A binder for the GpW protein from Alphaproteobacteria faces a chemical problem: the target mixes greasy side chains with charges of both signs. Covering the greasy ones is generally favorable, but covering a charge takes away its water, a cost that a suitable partner must repay. The binder here is a nanobody, and every structure and binding outcome described comes from computation, not experiment.

Target sequence, possibly one domain of the protein: MSISSIIQIGGEDVDINAPCDVVTALKKRLIAVASGSSELIIRMGGEEVTFSKANVTQLKSLIADYEGQCARANGKGRQGRSRRLRFI

Starting nanobody: EVQLVESGGGLVQPGGSLRLSCAASGFGLWLYDMSWVRQAPGKGLEWVSYISLTGSVINYADSVKGRFTISRDNSKNTLYLQMNSLRAEDTASYYCARDSPTTGELDVWGQGTLVTVSS

Predicted starting complex, target first:
């Protein structure tokens, strides 16, 4: 049980030692940050980092770092899913 | 409006090559994980390839590994699938699809482009 490693990503508690969960939490917020509609605040202990449209490239770099960690930990690949064809 | 439009399909002989394009509009491709999915005549959907929004993770189905290459050009807002050493079993309609960051499911699909590999 790894309680001391909990950080907050946009108000969501995430275990930093679970890099695939970190990736998921960051990706949920990326679009709103990139569009300028909100900021992403990451809190770890007494420290706080804020991502906004102005530094969204740094957020993408963080995602890439944790994607690498996730891949090493689990070897996860994205698998396709069956879906109905959507007509527009 | 959010839209994906595939192109580049056609008739090709076994061993040939094709490059499929997927033009995205209404959203920035650089912000989304993307996939290619195919459906052979009379069969179900089969996931083919995936590229993460950062480009740091790329995956392929075993059936196409070593022959197909996924890529993207963010400046053109376009996703690509380079298909080499094509086989009859690659005959299918090919769809590009956008991954939802919140559900992990494919939430936007193109209309598809038909690839036929035949002698």
């Amino acid at each position: 049980m790894s309680i001391s490693s909990i950080i907050q990503i946009g108000g969501e508690d995430v275990d930093i030692n679970a890099p695939c969960d970190v990736v998921t939490a960051l990706k949920k917020r990326l679009i709103a940050v990139a569009s300028g509609s909100s900021e992403l605040i990451i809190r770890m202990g007494g420290e706080e980092v804020t991502f906004s449209k102005a530094n969204v490239t740094q957020l993408k770099s963080l995602i890439a770092d944790y994607e690498g960690q996730c891949a090493r930990a689990n070897g996860k690949g994205r698998q396709g899913r069956s879906r109905r064809l959507r007509f527009i | 409006e959010v839209q994906l439009v595939e192109s580049g399909g056609g008739l090709v002989q076994p061993g040939g090559s094709l490059r499929l394009s997927c033009a995205a509009s209404g959203f920035g491709l650089w912000l989304y994980d993307m996939s290619w999915v195919r459906q052979a005549p009379g069969k179900g959907l089969e996931w083919v390839s995936y590229i993460s929004l950062t480009g740091s993770v790329i995956n392929y189905a075993d059936s196409v590994k070593g022959r197909f290459t996924i890529s993207r050009d963010n400046s053109k807002n376009t996703l690509y699938l380079q298909m080499n050493s094509l086989r009859a079993e690659d005959t299918a309609s090919y769809y590009c699809a956008r991954d939802s960051p919140t559900t992990g499911e494919l939430d936007v699909w193109g209309q598809g482009t038909l690839v036929t590999v035949s002698s």

Numbering runs sequentially along each chain, with no antibody scheme. Edits are always to the binder, and each is made on, and compared with, the best design so far. At first that is the starting nanobody, which has no reliable docked position, so its residues have no known contacts.

What does Asn59→Tyr do in CDR2?

Result: The design ranks about the same, and the edit is dropped. Tyr59 rests on target Gly77 and hydrogen-bonds to its backbone, to no evident benefit.

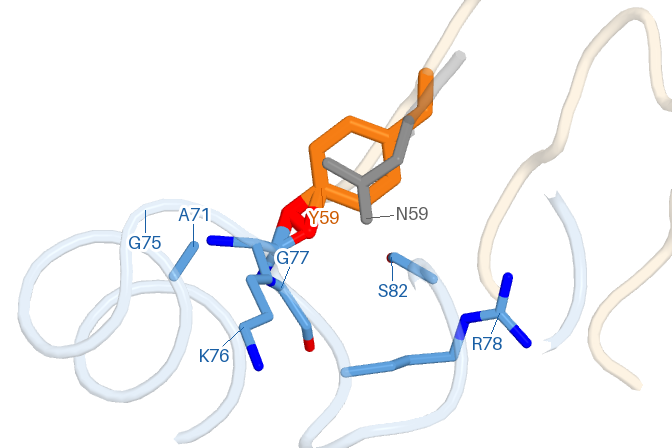
Asn59→Tyr near target Gly77 and Arg78, with the old side chain gray, the new one orange and target residues blue. The close-ups each come from a single predicted structure, whose polar contacts are dashed; some don't hold up in repeat predictions, and the text doesn't count them.

How does Thr54→Asn, also in CDR2, fare?

Result: It ranks lower. The binder still has no settled position, so contacts cannot explain why.

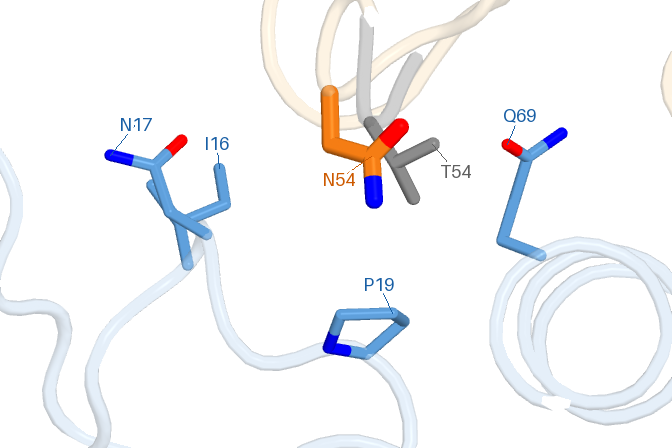
Thr54→Asn, designs superimposed, with target Ile16, Asn17 and Gln69.

What follows from Ser52→Lys + Thr102→Glu, which add charges to CDR2 and CDR3?

Result: The pair is expected to reduce affinity. Docking stays uncertain, and neither edit can be singled out.

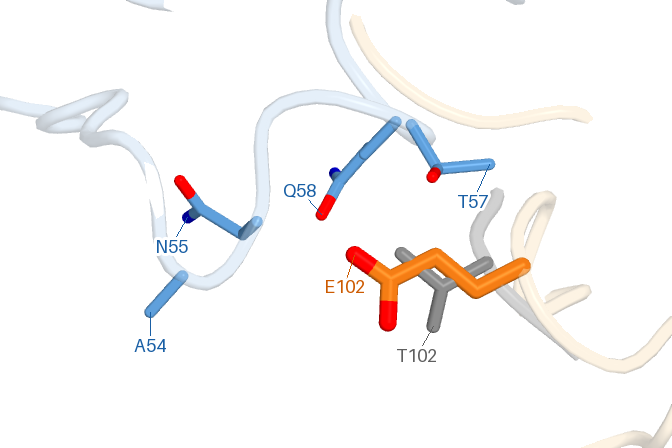
Thr102→Glu, designs superimposed, with target Asn55, Thr57 and Gln58.

What about Leu53→Ile + Asn59→Leu, both in CDR2?

Result: This design ranks lower, with no dependable contacts to suggest a reason.

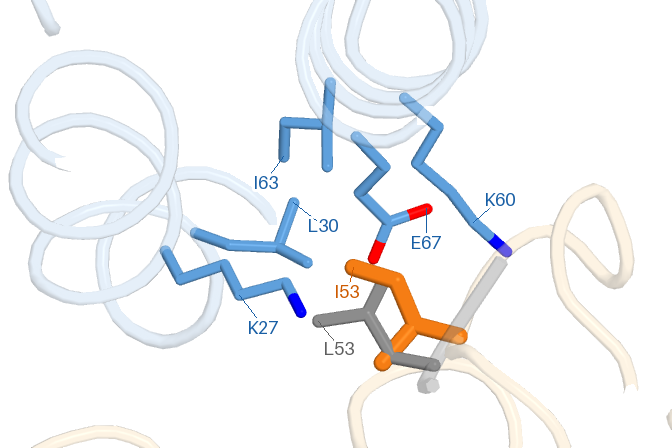
Leu53→Ile with target Lys27, Leu30 and Lys60.

How does Asp33→Glu + Asp99→Tyr, in CDR1 and CDR3, compare?

Result: Lengthening one acid and making the other aromatic is expected to reduce affinity. The binder's placement remains unresolved.

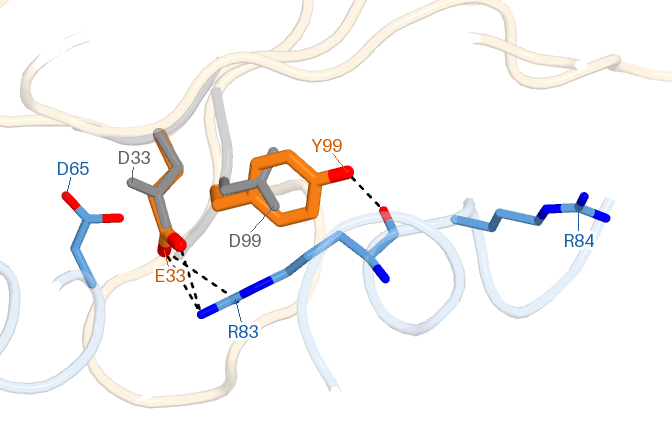
Asp33→Glu + Asp99→Tyr, designs superimposed, with target Asp65, Arg83 and Arg84.

What comes of adding bulk to CDR3 with Gly104→Ala + Val108→Phe?

Result: The ranking is essentially unchanged and no clear docking emerges. The starting nanobody remains the best design so far.

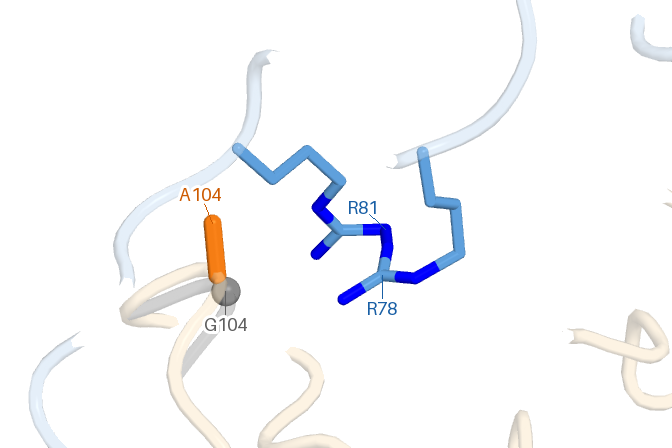
Gly104→Ala with target Arg78 and Arg81.

What happens with Leu31→Ser + Ser52→Asp, which make CDR1 and CDR2 more polar?

Result: The design ranks lower, again without a trustworthy structure to interpret.

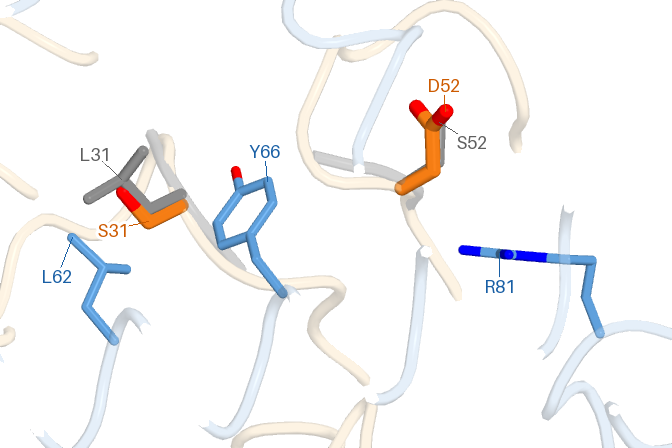
Leu31→Ser + Ser52→Asp, designs superimposed, with target Leu62, Tyr66 and Arg81.

What does Asp99→Tyr do alone?

Result: It ranks far higher and is carried forward. The binder now docks in a defined way, with Tyr99 against target Arg84. An aromatic ring can lie along an arginine, and removing the acid may also ease burial of this loop. Since the same edit lost ground alongside Asp33→Glu, the longer acid at 33 looks responsible for that loss.

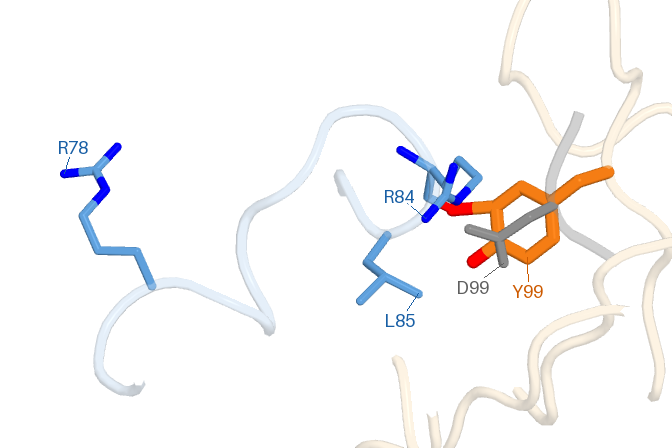
Asp99→Tyr with target Arg78, Arg84 and Leu85.

Binder Ser56, in CDR2, hydrogen-bonds to target Glu67, while binder Ser100, in CDR3, has no steady partner. What does Ser56→Ala + Ser100→Asn do?

Result: The pair is expected to enhance affinity, and both edits are kept. Ala56 gives up the hydrogen bond and sits against target Ala64, while Asn100 finds no lasting contact. A snug methyl may be worth more here than an exposed hydrogen bond, though this design does not separate the edits.

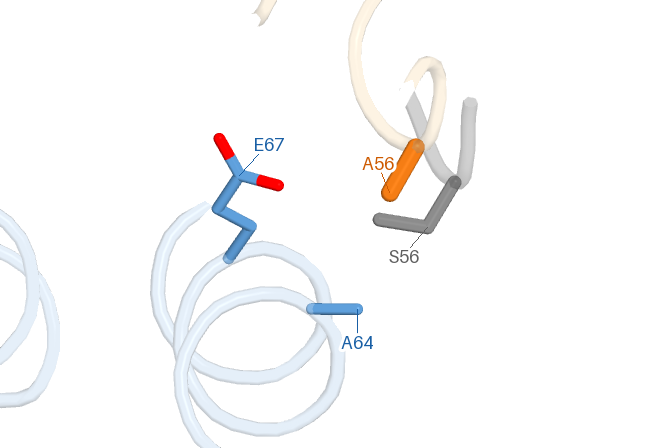
Ser56→Ala with target Ala64 and Glu67.

Binder Ser52 also hydrogen-bonds to target Glu67. How does Ser52→Asp fare alone?

Result: It ranks far lower, and the defined docking is lost. Aspartate probably replaces a hydrogen-bond donor with a charge that repels Glu67. Lysine here also ranked lower, though paired with another edit, so a small neutral hydroxyl may be what fits.

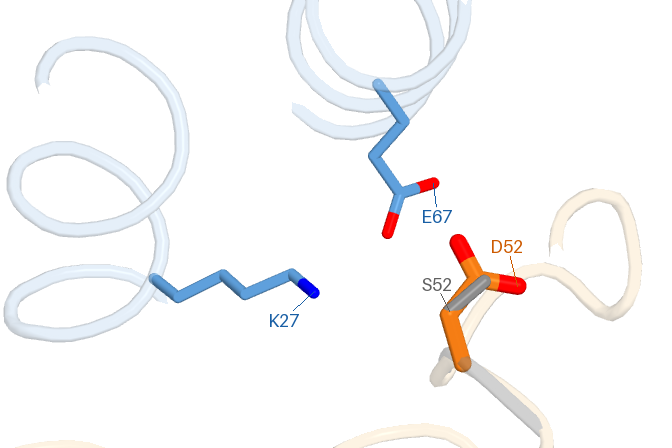
Ser52→Asp, designs superimposed, with target Lys27 and Glu67.

Binder Tyr50, in CDR2, lies against target Arg83. What is the effect of Tyr50→Trp?

Result: The edit is expected to reduce affinity. Trp50 meets target Ile88 instead, and the binder shifts. Its Pro101 trades target Ile31 for Lys27, and its Trp47 leaves target Ser82. The larger ring seems to disturb packing elsewhere.

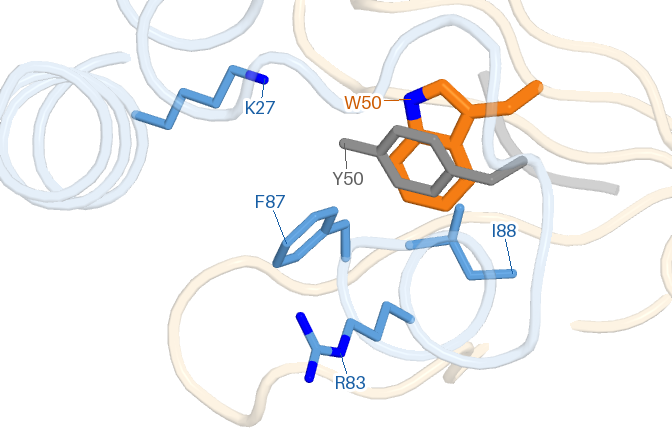
Tyr50→Trp with target Arg83, Phe87 and Ile88.

Binder Tyr32, in CDR1, covers target Ile31, and binder Asp107, in CDR3, only grazes target Ile88. What follows from Tyr32→Val + Asp107→Ile?

Result: The design ranks much lower and no longer docks reliably. Valine may be too short to cover Ile31, but either edit could be responsible.

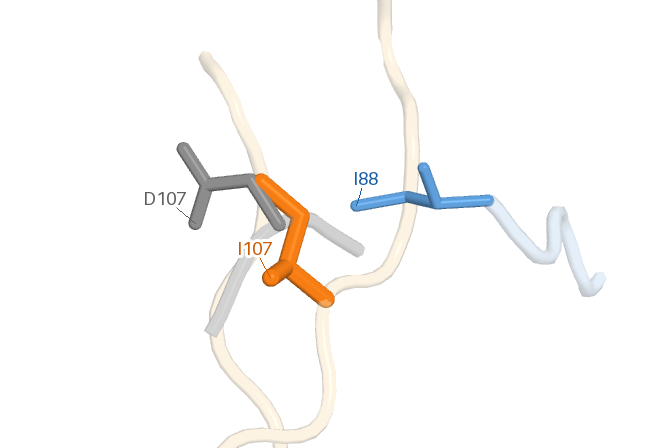
Asp107→Ile, designs superimposed, with target Ile88.

Binder Leu53 nestles against target Lys27, Leu30 and Lys60, while binder Leu106, in CDR3, brushes target Leu85, Arg86 and Ile88. What about Leu53→Trp + Leu106→Trp?

Result: A large reduction in affinity is expected, and the binder's position becomes uncertain. Tryptophan may overfill the space at 53, although the effect of Trp106 cannot be separated out.

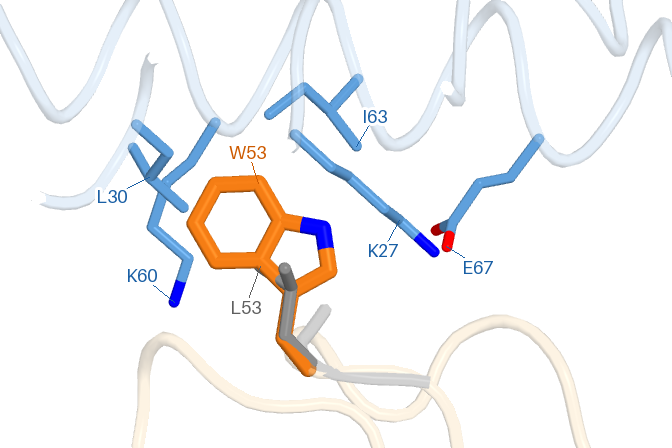
Leu53→Trp, designs superimposed, with target Lys27, Leu30 and Lys60.

Binder Trp30, in CDR1, touches target Ala34, Val56 and Lys60, and its backbone hydrogen-bonds to that lysine. Binder Thr102 has only slight contact with target Lys28. How does Trp30→Asp + Thr102→Glu compare?

Result: It ranks far higher and becomes the best design so far. Asp30 forms a salt bridge with Lys60, Glu102 rests against Lys28, and the binder shifts so that its Pro101 also reaches target Lys27. Acids plausibly suit this lysine-rich surface, but neither edit earns the credit alone.

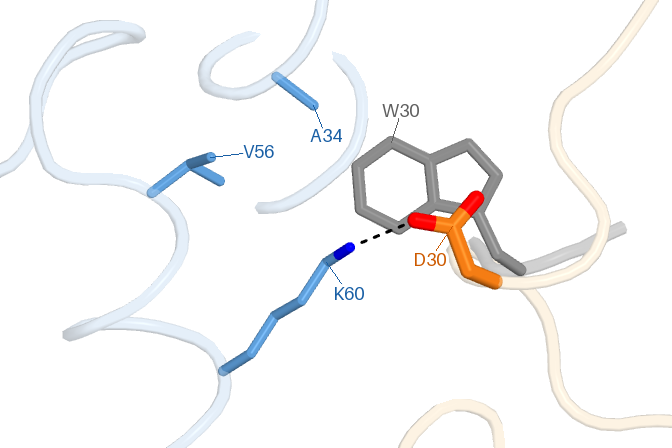
Trp30→Asp with target Ala34, Val56 and Lys60.

Binder Leu53 now contacts target Lys27 and Leu30. What does Leu53→Thr do?

Result: This edit is expected to reduce affinity greatly. The binder shifts, its Thr53 and Thr54 make backbone hydrogen bonds with target Glu67, and its Pro101 loses target Ile31. The new polar contacts apparently cannot replace leucine's nonpolar packing. Isoleucine and tryptophan also appeared in lower-ranking pairs, so leucine's particular shape may matter.

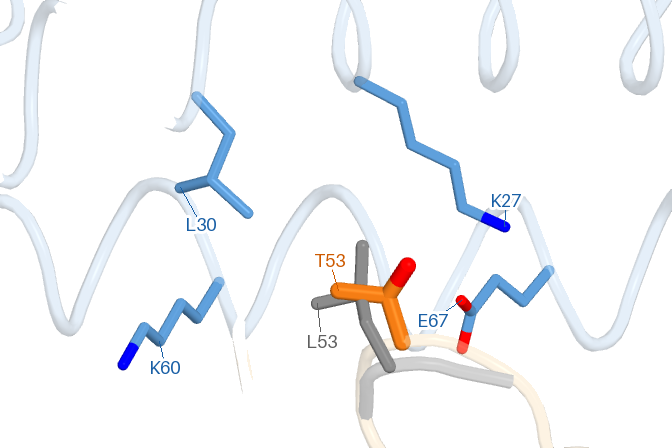
Leu53→Thr with target Lys27, Leu30 and Glu67.

Binder Asn100 has no steady contact with the target. What happens on reversing the earlier edit with Asn100→Ser?

Result: The design ranks about level, and Asn100 stays. Serine finds no partner either, which suggests that Ser56→Ala supplied the earlier gain.

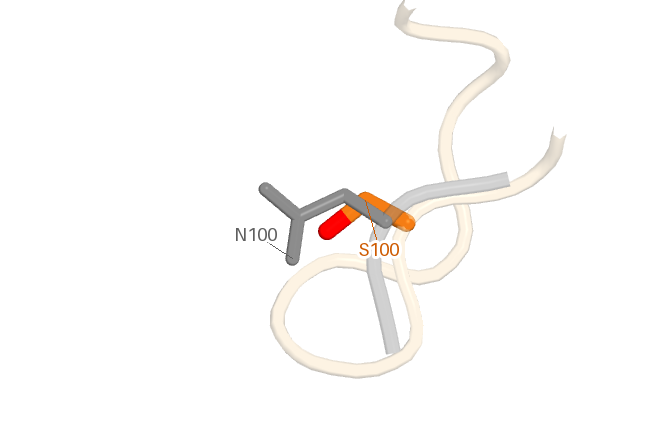
Asn100→Ser, with no target residue close enough to draw.

Binder Thr54 lies against target Ile63 and Ala64 and hydrogen-bonds to target Glu67. What is the effect of Thr54→Asp?

Result: The design ranks far lower and loses its defined docking. Threonine offers a methyl for packing and a hydroxyl for Glu67, a combination that both aspartate and the earlier asparagine lack. Aspartate probably repels Glu67 as well.

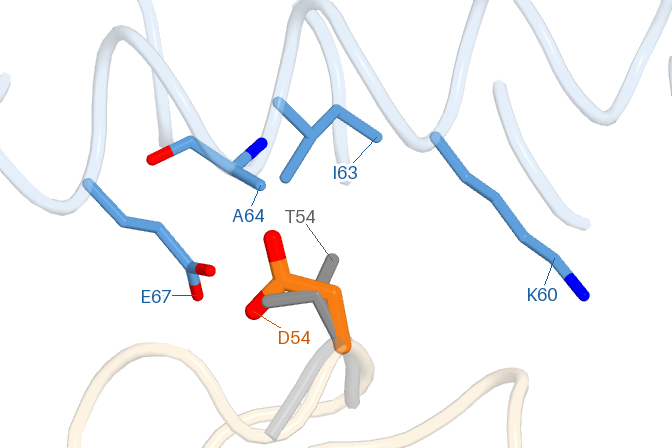
Thr54→Asp, designs superimposed, with target Ile63, Ala64 and Glu67.

The best design overall carries Trp30→Asp + Ser56→Ala + Asp99→Tyr + Ser100→Asn + Thr102→Glu. It ranks far higher than the start, and its interface is predicted with confidence.

Final nanobody: EVQLVESGGGLVQPGGSLRLSCAASGFGLDLYDMSWVRQAPGKGLEWVSYISLTGAVINYADSVKGRFTISRDNSKNTLYLQMNSLRAEDTASYYCARYNPETGELDVWGQGTLVTVSS

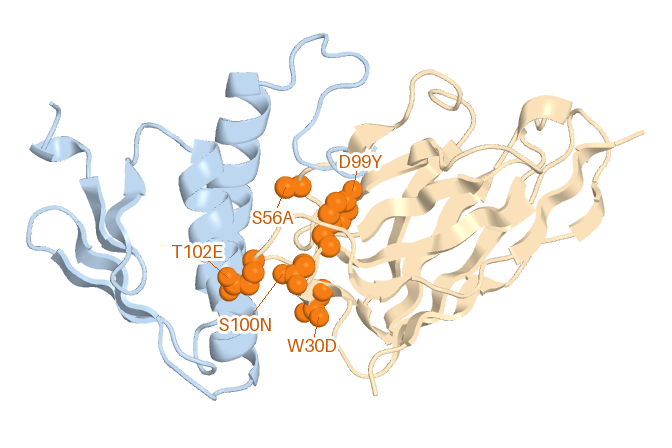
The final complex, with the target pale blue, the binder pale orange and side chains that differ from the start as orange spheres.

For this target, the predictions favor nonpolar cover over its helices, with acids placed at its lysines. Binder Leu31, Tyr32, Leu53 and Pro101 cover target Leu30, Ile31 and Ala34. Binder Asp30 and Asp33 form salt bridges with target Lys60 and Lys27, respectively, and binder Glu102 lies against target Lys28.

Around target Ile63, Ala64 and Glu67, the predictions favor small neutral side chains: hydroxyls at binder 52 and 54, and alanine at 56. Target Leu85 and Phe87, in a loop, are met by binder Val37, Trp47, Leu106 and Trp109. Tyrosine is favored over aspartate at binder 99, although its contact with target Arg84 is not seen in the final complex.

The predictions argue against new acids at binder 52 or 54 beside target Glu67, a longer acid at 33, tryptophan at 50, and giving up leucine at 53.